The binder covers a helical face of a TerB family tellurite resistance protein from an Ignavibacteria bacterium, together with the loops on either side. The helix mixes hydrophobic side chains with small polar ones, while the loops offer backbone groups for hydrogen bonding. The binder is a nanobody of 125 residues, and both chains are numbered sequentially rather than by an antibody scheme. All structures and binding effects described here are computed, not measured.

Target sequence: MFTQDESNYLRGLIILAAVDRDITESERRFIMDIGKKLGFERRYCAESIEGVLNNEYLDQTIPVFSNPNTAEKFLQDCYRLAMVDNQLNFKEASWINVVAINNNILHVEFMEDS

Starting nanobody: QVQLVESGGGSVQAGGSLRLSCAASGNTSEIDIMGWFRQGPGKEREGVASILTDTNDTYYTDSVKGRFTISQDNAKNTIYLQMNSLKPEDTAMYFCAGVPRDRGLIIINDGNLYWGRGTQVTVSS

Folding the sequences together gives this model.
Amino acid sequence: MFTQDESNYLRGLIILAAVDRDITESERRFIMDIGKKLGFERRYCAESIEGVLNNEYLDQTIPVFSNPNTAEKFLQDCYRLAMVDNQLNFKEASWINVVAINNNILHVEFMEDS
Amino acid sequence: QVQLVESGGGSVQAGGSLRLSCAASGNTSEIDIMGWFRQGPGKEREGVASILTDTNDTYYTDSVKGRFTISQDNAKNTIYLQMNSLKPEDTAMYFCAGVPRDRGLIIINDGNLYWGRGTQVTVSS
């Protein structure tokens, strides 16, 4: 059974990748890798990605984590995902900033390698 | 700089509605994200809703989604929070916040947020 934080984590990464309504192969691989590390079945992660892409509305819920350390890790993975194609676009940056301020994280150093 | 002034707070019975306003003045073109936060008695401040001023995209925390609506009037440099189906748990000081326009992440750039003074919302049972 997965916690709310784990479910928010996976869903949050998918929403970030889908802000432009397109998920690249590199972004898909990143999400699938994180989903595996969280303990989700591969099929479930793939279905979750397609579920978000098939929805006309992106989920407007801000993921809020009960554990601040999880929120910081999430933001670091958001940054890595957003930079997978070597550029942080405006929509991605804005969404990451919204998540950060709503998790009370206003200063985090991003680690470029794992 | 930017000044943010909230209004519309007050007391209401559970199930009622209130509409908060936050008027921004000064160099308002420097703001690309605005939002509402709240702090209840003995609690840490928490997010409520956010809006991207350029795209009008809106976001909500779980506790208010479906009950609260954030909106903006760019001609007036004002954001609103329509609060419906109010519960005693919504009792808090509500703050308006503005995020300085930046091409990067505020958590990397050590950006200073703009904050209003807050407006009290009290929901009685």

In the starting model, the binder's Tyr59 in CDR2 lies against target Gln60, Ile62 and Trp95, and its Leu105 in CDR3 sits among target Tyr79, Leu88, Ala93, Ile96 and Phe110. Each design is compared with the baseline, the best design so far.

## Design 1: p.Gly104Asp

If p.Gly104Asp is engineered into CDR3, the target is predicted to find the binder a far looser partner. The glycine only grazes target Ala93 and Asn97, and the aspartate variant cannot be placed reliably. A charge may be costly to bury beside this uncharged patch. Glycine stays.

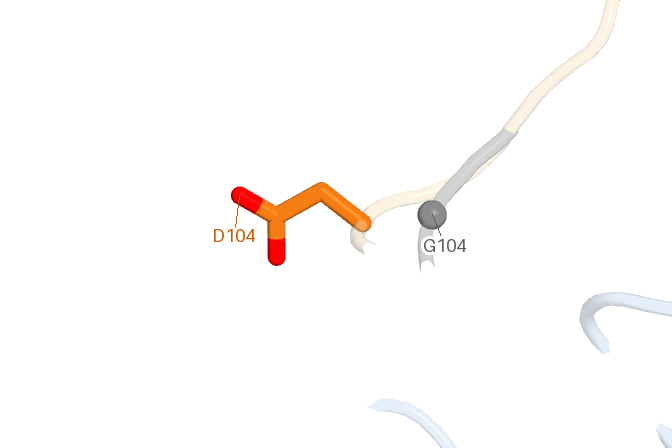
The p.Gly104Asp site, with the old residue gray and the new orange; target residues, blue in other close-ups, are too distant to be drawn. The close-ups each come from a single predicted structure, whose polar contacts are dashed; the text counts only contacts that most of the models share.

## Design 2: p.Ile33Leu and p.Leu105Val

The variant with p.Ile33Leu and p.Leu105Val is predicted to bind less tightly than the baseline. It has no dependable pose, whereas the baseline rests Ile33 of CDR1 on target Ser94 and Val98 and Leu105 in its hydrophobic cluster. Valine may be too short for that cluster, but either mutation could be responsible. Both are dropped.

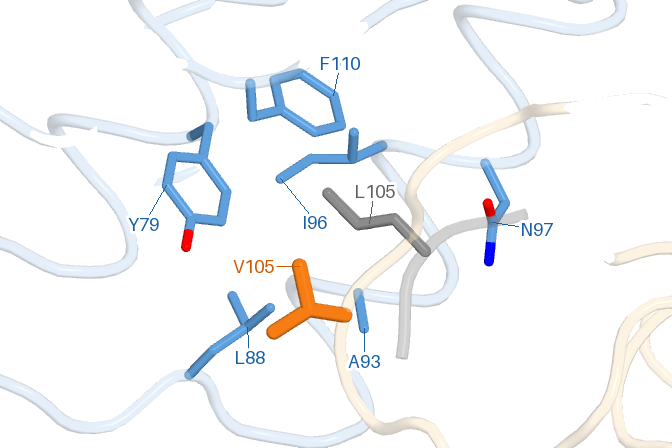
The p.Leu105Val site among target Tyr79, Leu88, Ala93, Ile96 and Phe110.

## Design 3: p.Ile107Val

In the model, p.Ile107Val renders the binder neither more nor less potent at binding. The shortened CDR3 side chain gives up target Leu106 and Val108 and merely brushes Asn97. New packing may compensate, as binder Val99 meets target Ile101 and binder Ile106 meets target Ile96 and Phe110. The baseline keeps isoleucine.

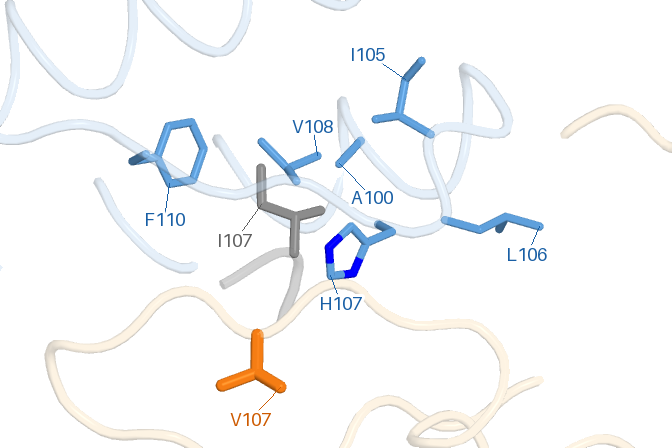
The p.Ile107Val site beside target Leu106, His107, Val108 and Phe110.

## Design 4: p.Tyr59Phe

With p.Tyr59Phe, the binder is expected to become a much looser partner. Tyrosine lies against target Gln60, Ile62 and Trp95, and removing only its hydroxyl leaves no trustworthy pose. This suggests a role for the polar tip, although no hydrogen bond is identified to explain it. Tyrosine stays.

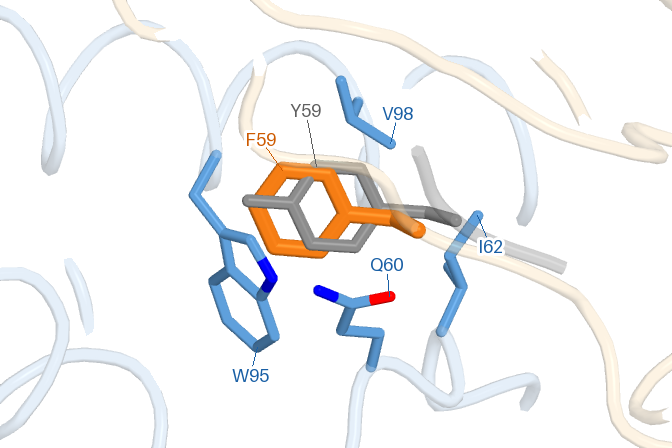
The p.Tyr59Phe site with target Gln60, Ile62, Trp95 and Val98.

## Design 5: p.Ile108Asp

The p.Ile108Asp variant is computed to bind about as tightly as the baseline. This CDR3 isoleucine has no lasting contact, and aspartate only skims target Tyr79 and Phe110. Elsewhere, hydrogen bonds form to target Ser94, Asn97 and Asn104, while CDR2 loses packing on Ser94 and Val98 and a backbone hydrogen bond to Gln60. These shifts appear to cancel, and the mutation is not kept.

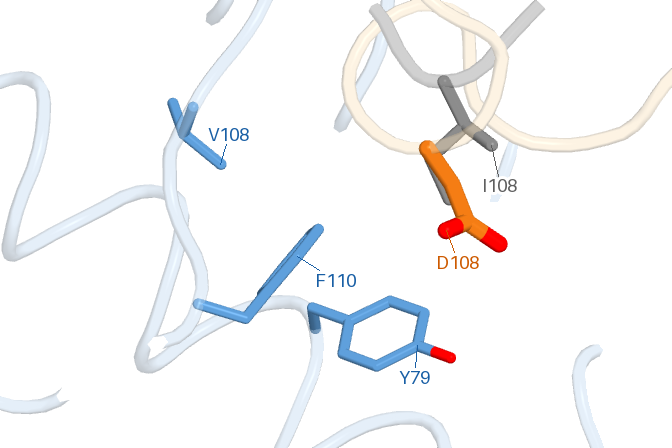
The p.Ile108Asp site near target Tyr79, Val108 and Phe110.

## Design 6: p.Ile106Thr and p.Asn109Arg

Together, p.Ile106Thr and p.Asn109Arg raise the predicted binding potency. In CDR3, Ile106 rests on target Asn97, whereas threonine only brushes Asn97 and Phe110. Asn109 has no steady partner, whereas arginine forms a backbone-to-backbone hydrogen bond with target Leu106. That pairing may outweigh lost packing, including that of binder Leu105 on target Ala93, but neither mutation can be credited alone. Both enter the baseline.

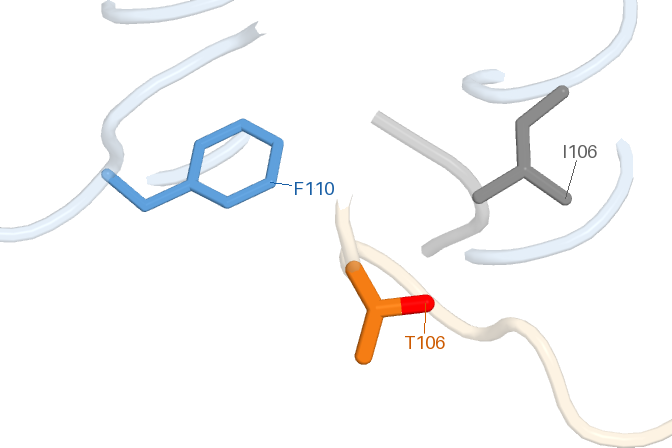
The p.Ile106Thr site near target Phe110, with the old binder laid onto the new pose.

## Design 7: p.Asp110Glu

If p.Asp110Glu is introduced, the target is predicted to find the binder a looser partner. Either acid at this CDR3 position lies against target Leu106, while the framework's Thr61 loses its contact with target Ile62. The longer side chain may nudge the whole binder, though the local contacts offer no explanation. Aspartate stays.

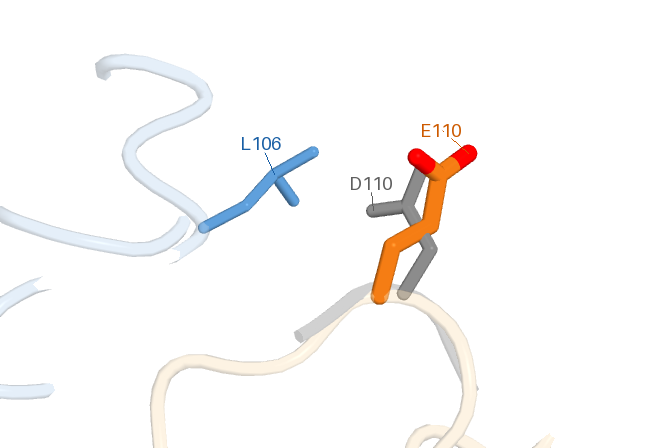
The p.Asp110Glu site beside target Leu106.

## Design 8: p.Ile107Ser and p.Ile108Met

The variant carrying p.Ile107Ser and p.Ile108Met is modelled as binding far less tightly than the baseline. In the current baseline, binder Ile107 leans on target His107, while binder Ile108 now touches Asn97 and Ile101 and pairs with the backbone of His107. The variant has no reliable pose. A small polar serine and a flexible methionine may fail to brace this segment, but their effects cannot be separated. Neither is kept.

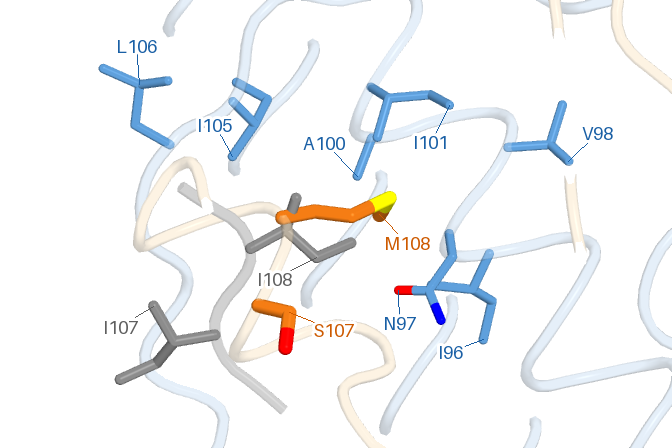
The p.Ile107Ser and p.Ile108Met variant laid onto the earlier pose, near target Asn97, Ile101 and Leu106.

## Design 9: p.Asp57Gln

By prediction, p.Asp57Gln renders the binder far less potent at binding. The CDR2 aspartate makes only glancing contact with target Lys91, yet the variant cannot be positioned with confidence. Lost attraction between opposite charges is one possibility, though so light a contact hardly explains so large an effect. Aspartate is retained.

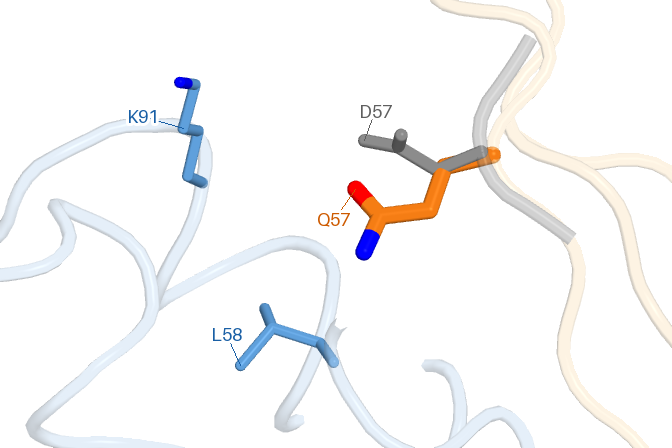
The p.Asp57Gln site with target Leu58 and Lys91.

## Design 10: p.Gly104Met and p.Ile108Thr

With p.Gly104Met and p.Ile108Thr, the binder is expected to be a looser partner. Methionine reaches target Ala93, Ser94 and Asn97, where glycine has no steady contact. Threonine gives up isoleucine's packing on target Asn97 and Ile101 for Leu106 and His107, and its backbone pairing moves from His107 to Leu106. Neighbouring CDR3 residues also gain contacts, so a busier interface need not be a better one. The cost cannot be assigned to either mutation, and both are dropped.

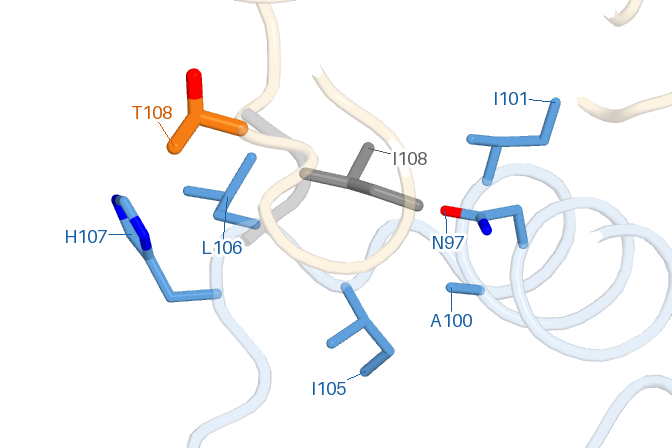
The p.Ile108Thr site with target Asn97, Ile101, Leu106 and His107.

## Design 11: p.Arg109Asn

The p.Arg109Asn variant is predicted to bind far less tightly than the baseline. Arginine pairs its backbone with target Leu106, and restoring the original asparagine leaves no convincing pose. This reversal isolates Arg109 as important, at least alongside binder Thr106, and arginine stays.

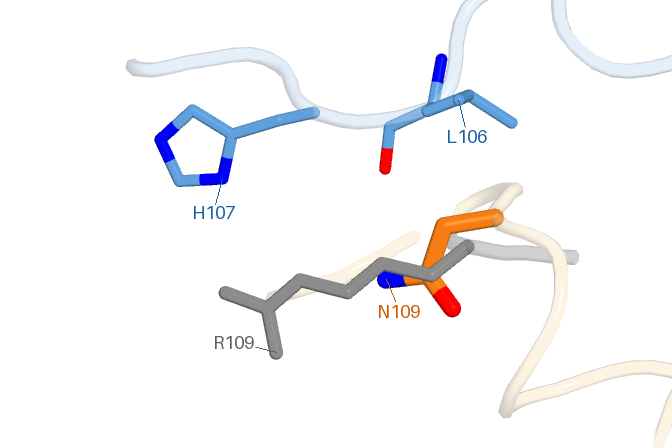
The p.Arg109Asn variant laid onto the earlier pose, beside target Leu106 and His107.

## Design 12: p.Gly104Ser and p.Ile108Pro

The combination of p.Gly104Ser and p.Ile108Pro sharply lowers the computed binding potency. Gly104 has no lasting contact, but Ile108 lies on target Asn97 and Ile101 and pairs with the backbone of His107. The variant's placement is uncertain. Proline lacks an amide hydrogen and could disrupt that pairing, although serine may also restrict the loop. The baseline stands.

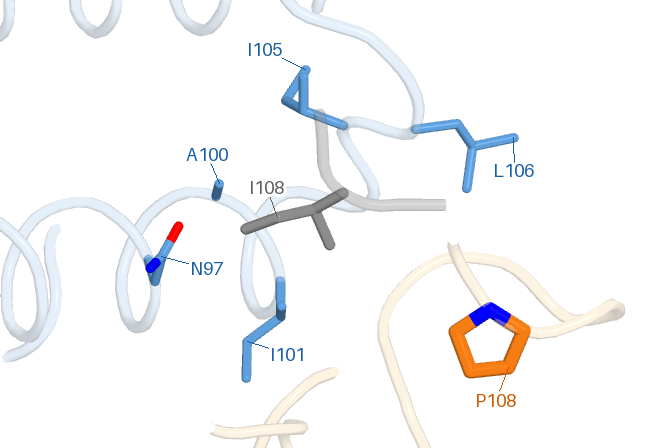
The p.Ile108Pro site, with the variant laid onto the earlier pose, near target Asn97, Ile101 and Leu106.

## Design 13: p.Arg109Tyr

If p.Arg109Tyr is engineered in, the target is predicted to find a far looser partner. Tyrosine preserves the backbone bond to target Leu106, while binder Thr61 leaves target Ile62 and binder Asp62 meets target Thr61. The bond alone is evidently insufficient. Arginine's charge or flexibility may matter in ways the contacts do not reveal, and it is retained.

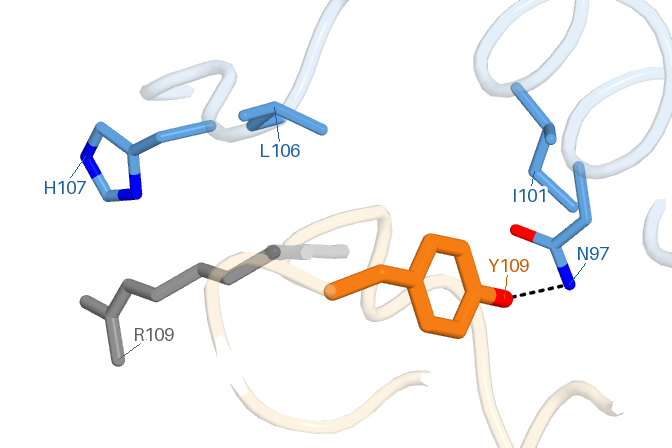
The p.Arg109Tyr site with target Asn97, Ile101, Leu106 and His107.

## Design 14: p.Leu113Ile

The p.Leu113Ile variant is computed to bind more tightly than the baseline. This CDR3 leucine scarcely reaches target Ile101, whereas isoleucine settles against both Ile101 and Leu106, and binder Ile33 gains contact with target Asn97. Branching nearer the backbone seems to suit this hydrophobic patch. The mutation joins the baseline.

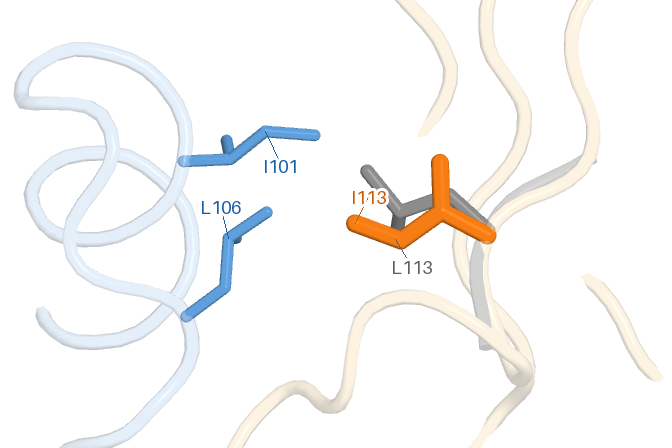
The p.Leu113Ile site with target Ile101 and Leu106.

## Design 15: p.Tyr59Leu

In the model, p.Tyr59Leu renders the binder much less potent at binding. Tyrosine now spans target Gln60, Ile62, Trp95 and Val98, and the leucine variant has no dependable pose. Since phenylalanine also fares poorly, hydrophobic bulk alone appears inadequate here. Tyrosine stays.

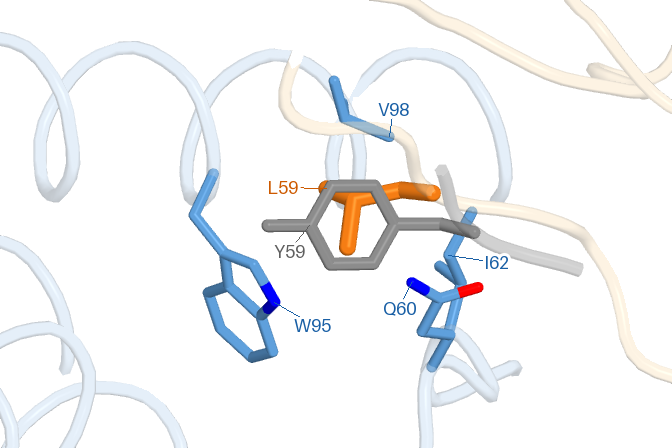
The p.Tyr59Leu site among target Gln60, Ile62, Trp95 and Val98.

## Design 16: p.Leu52Ile

With p.Leu52Ile in CDR2, the binder is expected to be a tighter partner. Leucine touches target Ser94, and isoleucine keeps that contact while adding Phe90, which binder Thr55 now also meets. Covering this aromatic ring plausibly accounts for the gain, and the mutation is kept.

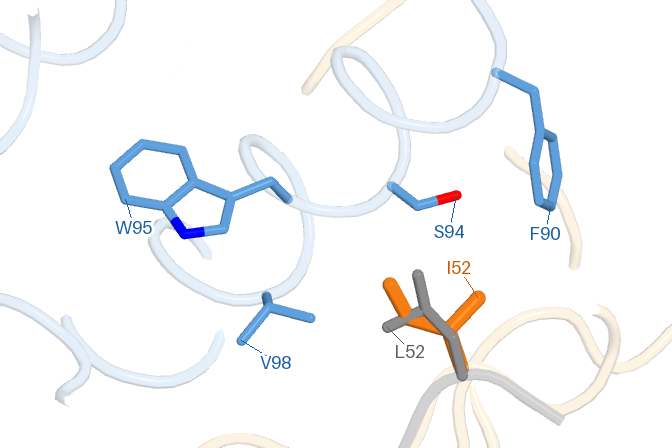
The p.Leu52Ile site with target Phe90, Ser94, Trp95 and Val98.

## What the target wants

Design 16 is the best overall, carrying p.Leu52Ile, p.Ile106Thr, p.Asn109Arg and p.Leu113Ile. Its interface is modelled with confidence, and it is predicted to bind far better than the starting nanobody.

Final sequence: QVQLVESGGGSVQAGGSLRLSCAASGNTSEIDIMGWFRQGPGKEREGVASIITDTNDTYYTDSVKGRFTISQDNAKNTIYLQMNSLKPEDTAMYFCAGVPRDRGLTIIRDGNIYWGRGTQVTVSS

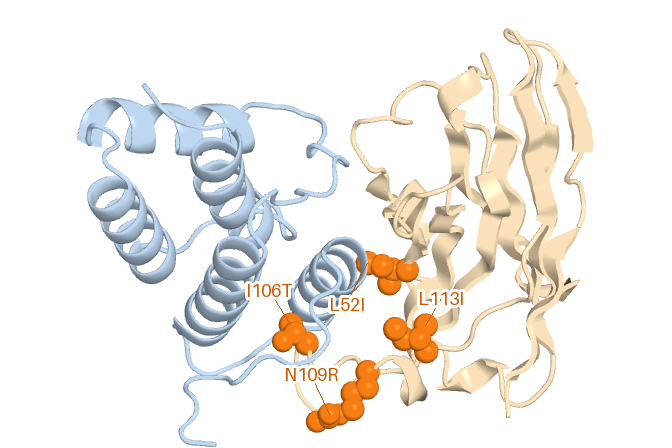
The final complex, with the target pale blue, the binder pale orange and side chains that differ from the start as orange spheres.

The predictions favor hydrophobic cover along the target's helix, with binder Ile52 on target Phe90 and Ser94, Ile33 on Asn97 and Val98, and Phe37 and Ile113 on Ile101. Binder Leu105 occupies the cluster of target Tyr79, Leu88, Ala93 and Phe110, and binder Ile108 lies on target Asn97 and Leu106. At positions 52 and 113, isoleucine is preferred to leucine.

Polar contacts secure the neighbouring loop. Binder Tyr60 pairs its backbone with target Gln60 and Ile62, binder Thr58 hydrogen bonds to Gln60, and binder Lys65 forms a salt bridge with target Asp59, though none of these positions is varied.

The predictions also favor keeping the binder's tyrosine at 59, aspartate at 57 and 110, and arginine at 109, even though that arginine is not among the final model's steady contacts. They argue against an acid at 104 and counsel caution in replacing Ile107 or Ile108 once that segment engages the target, although the evidence there comes from paired mutations.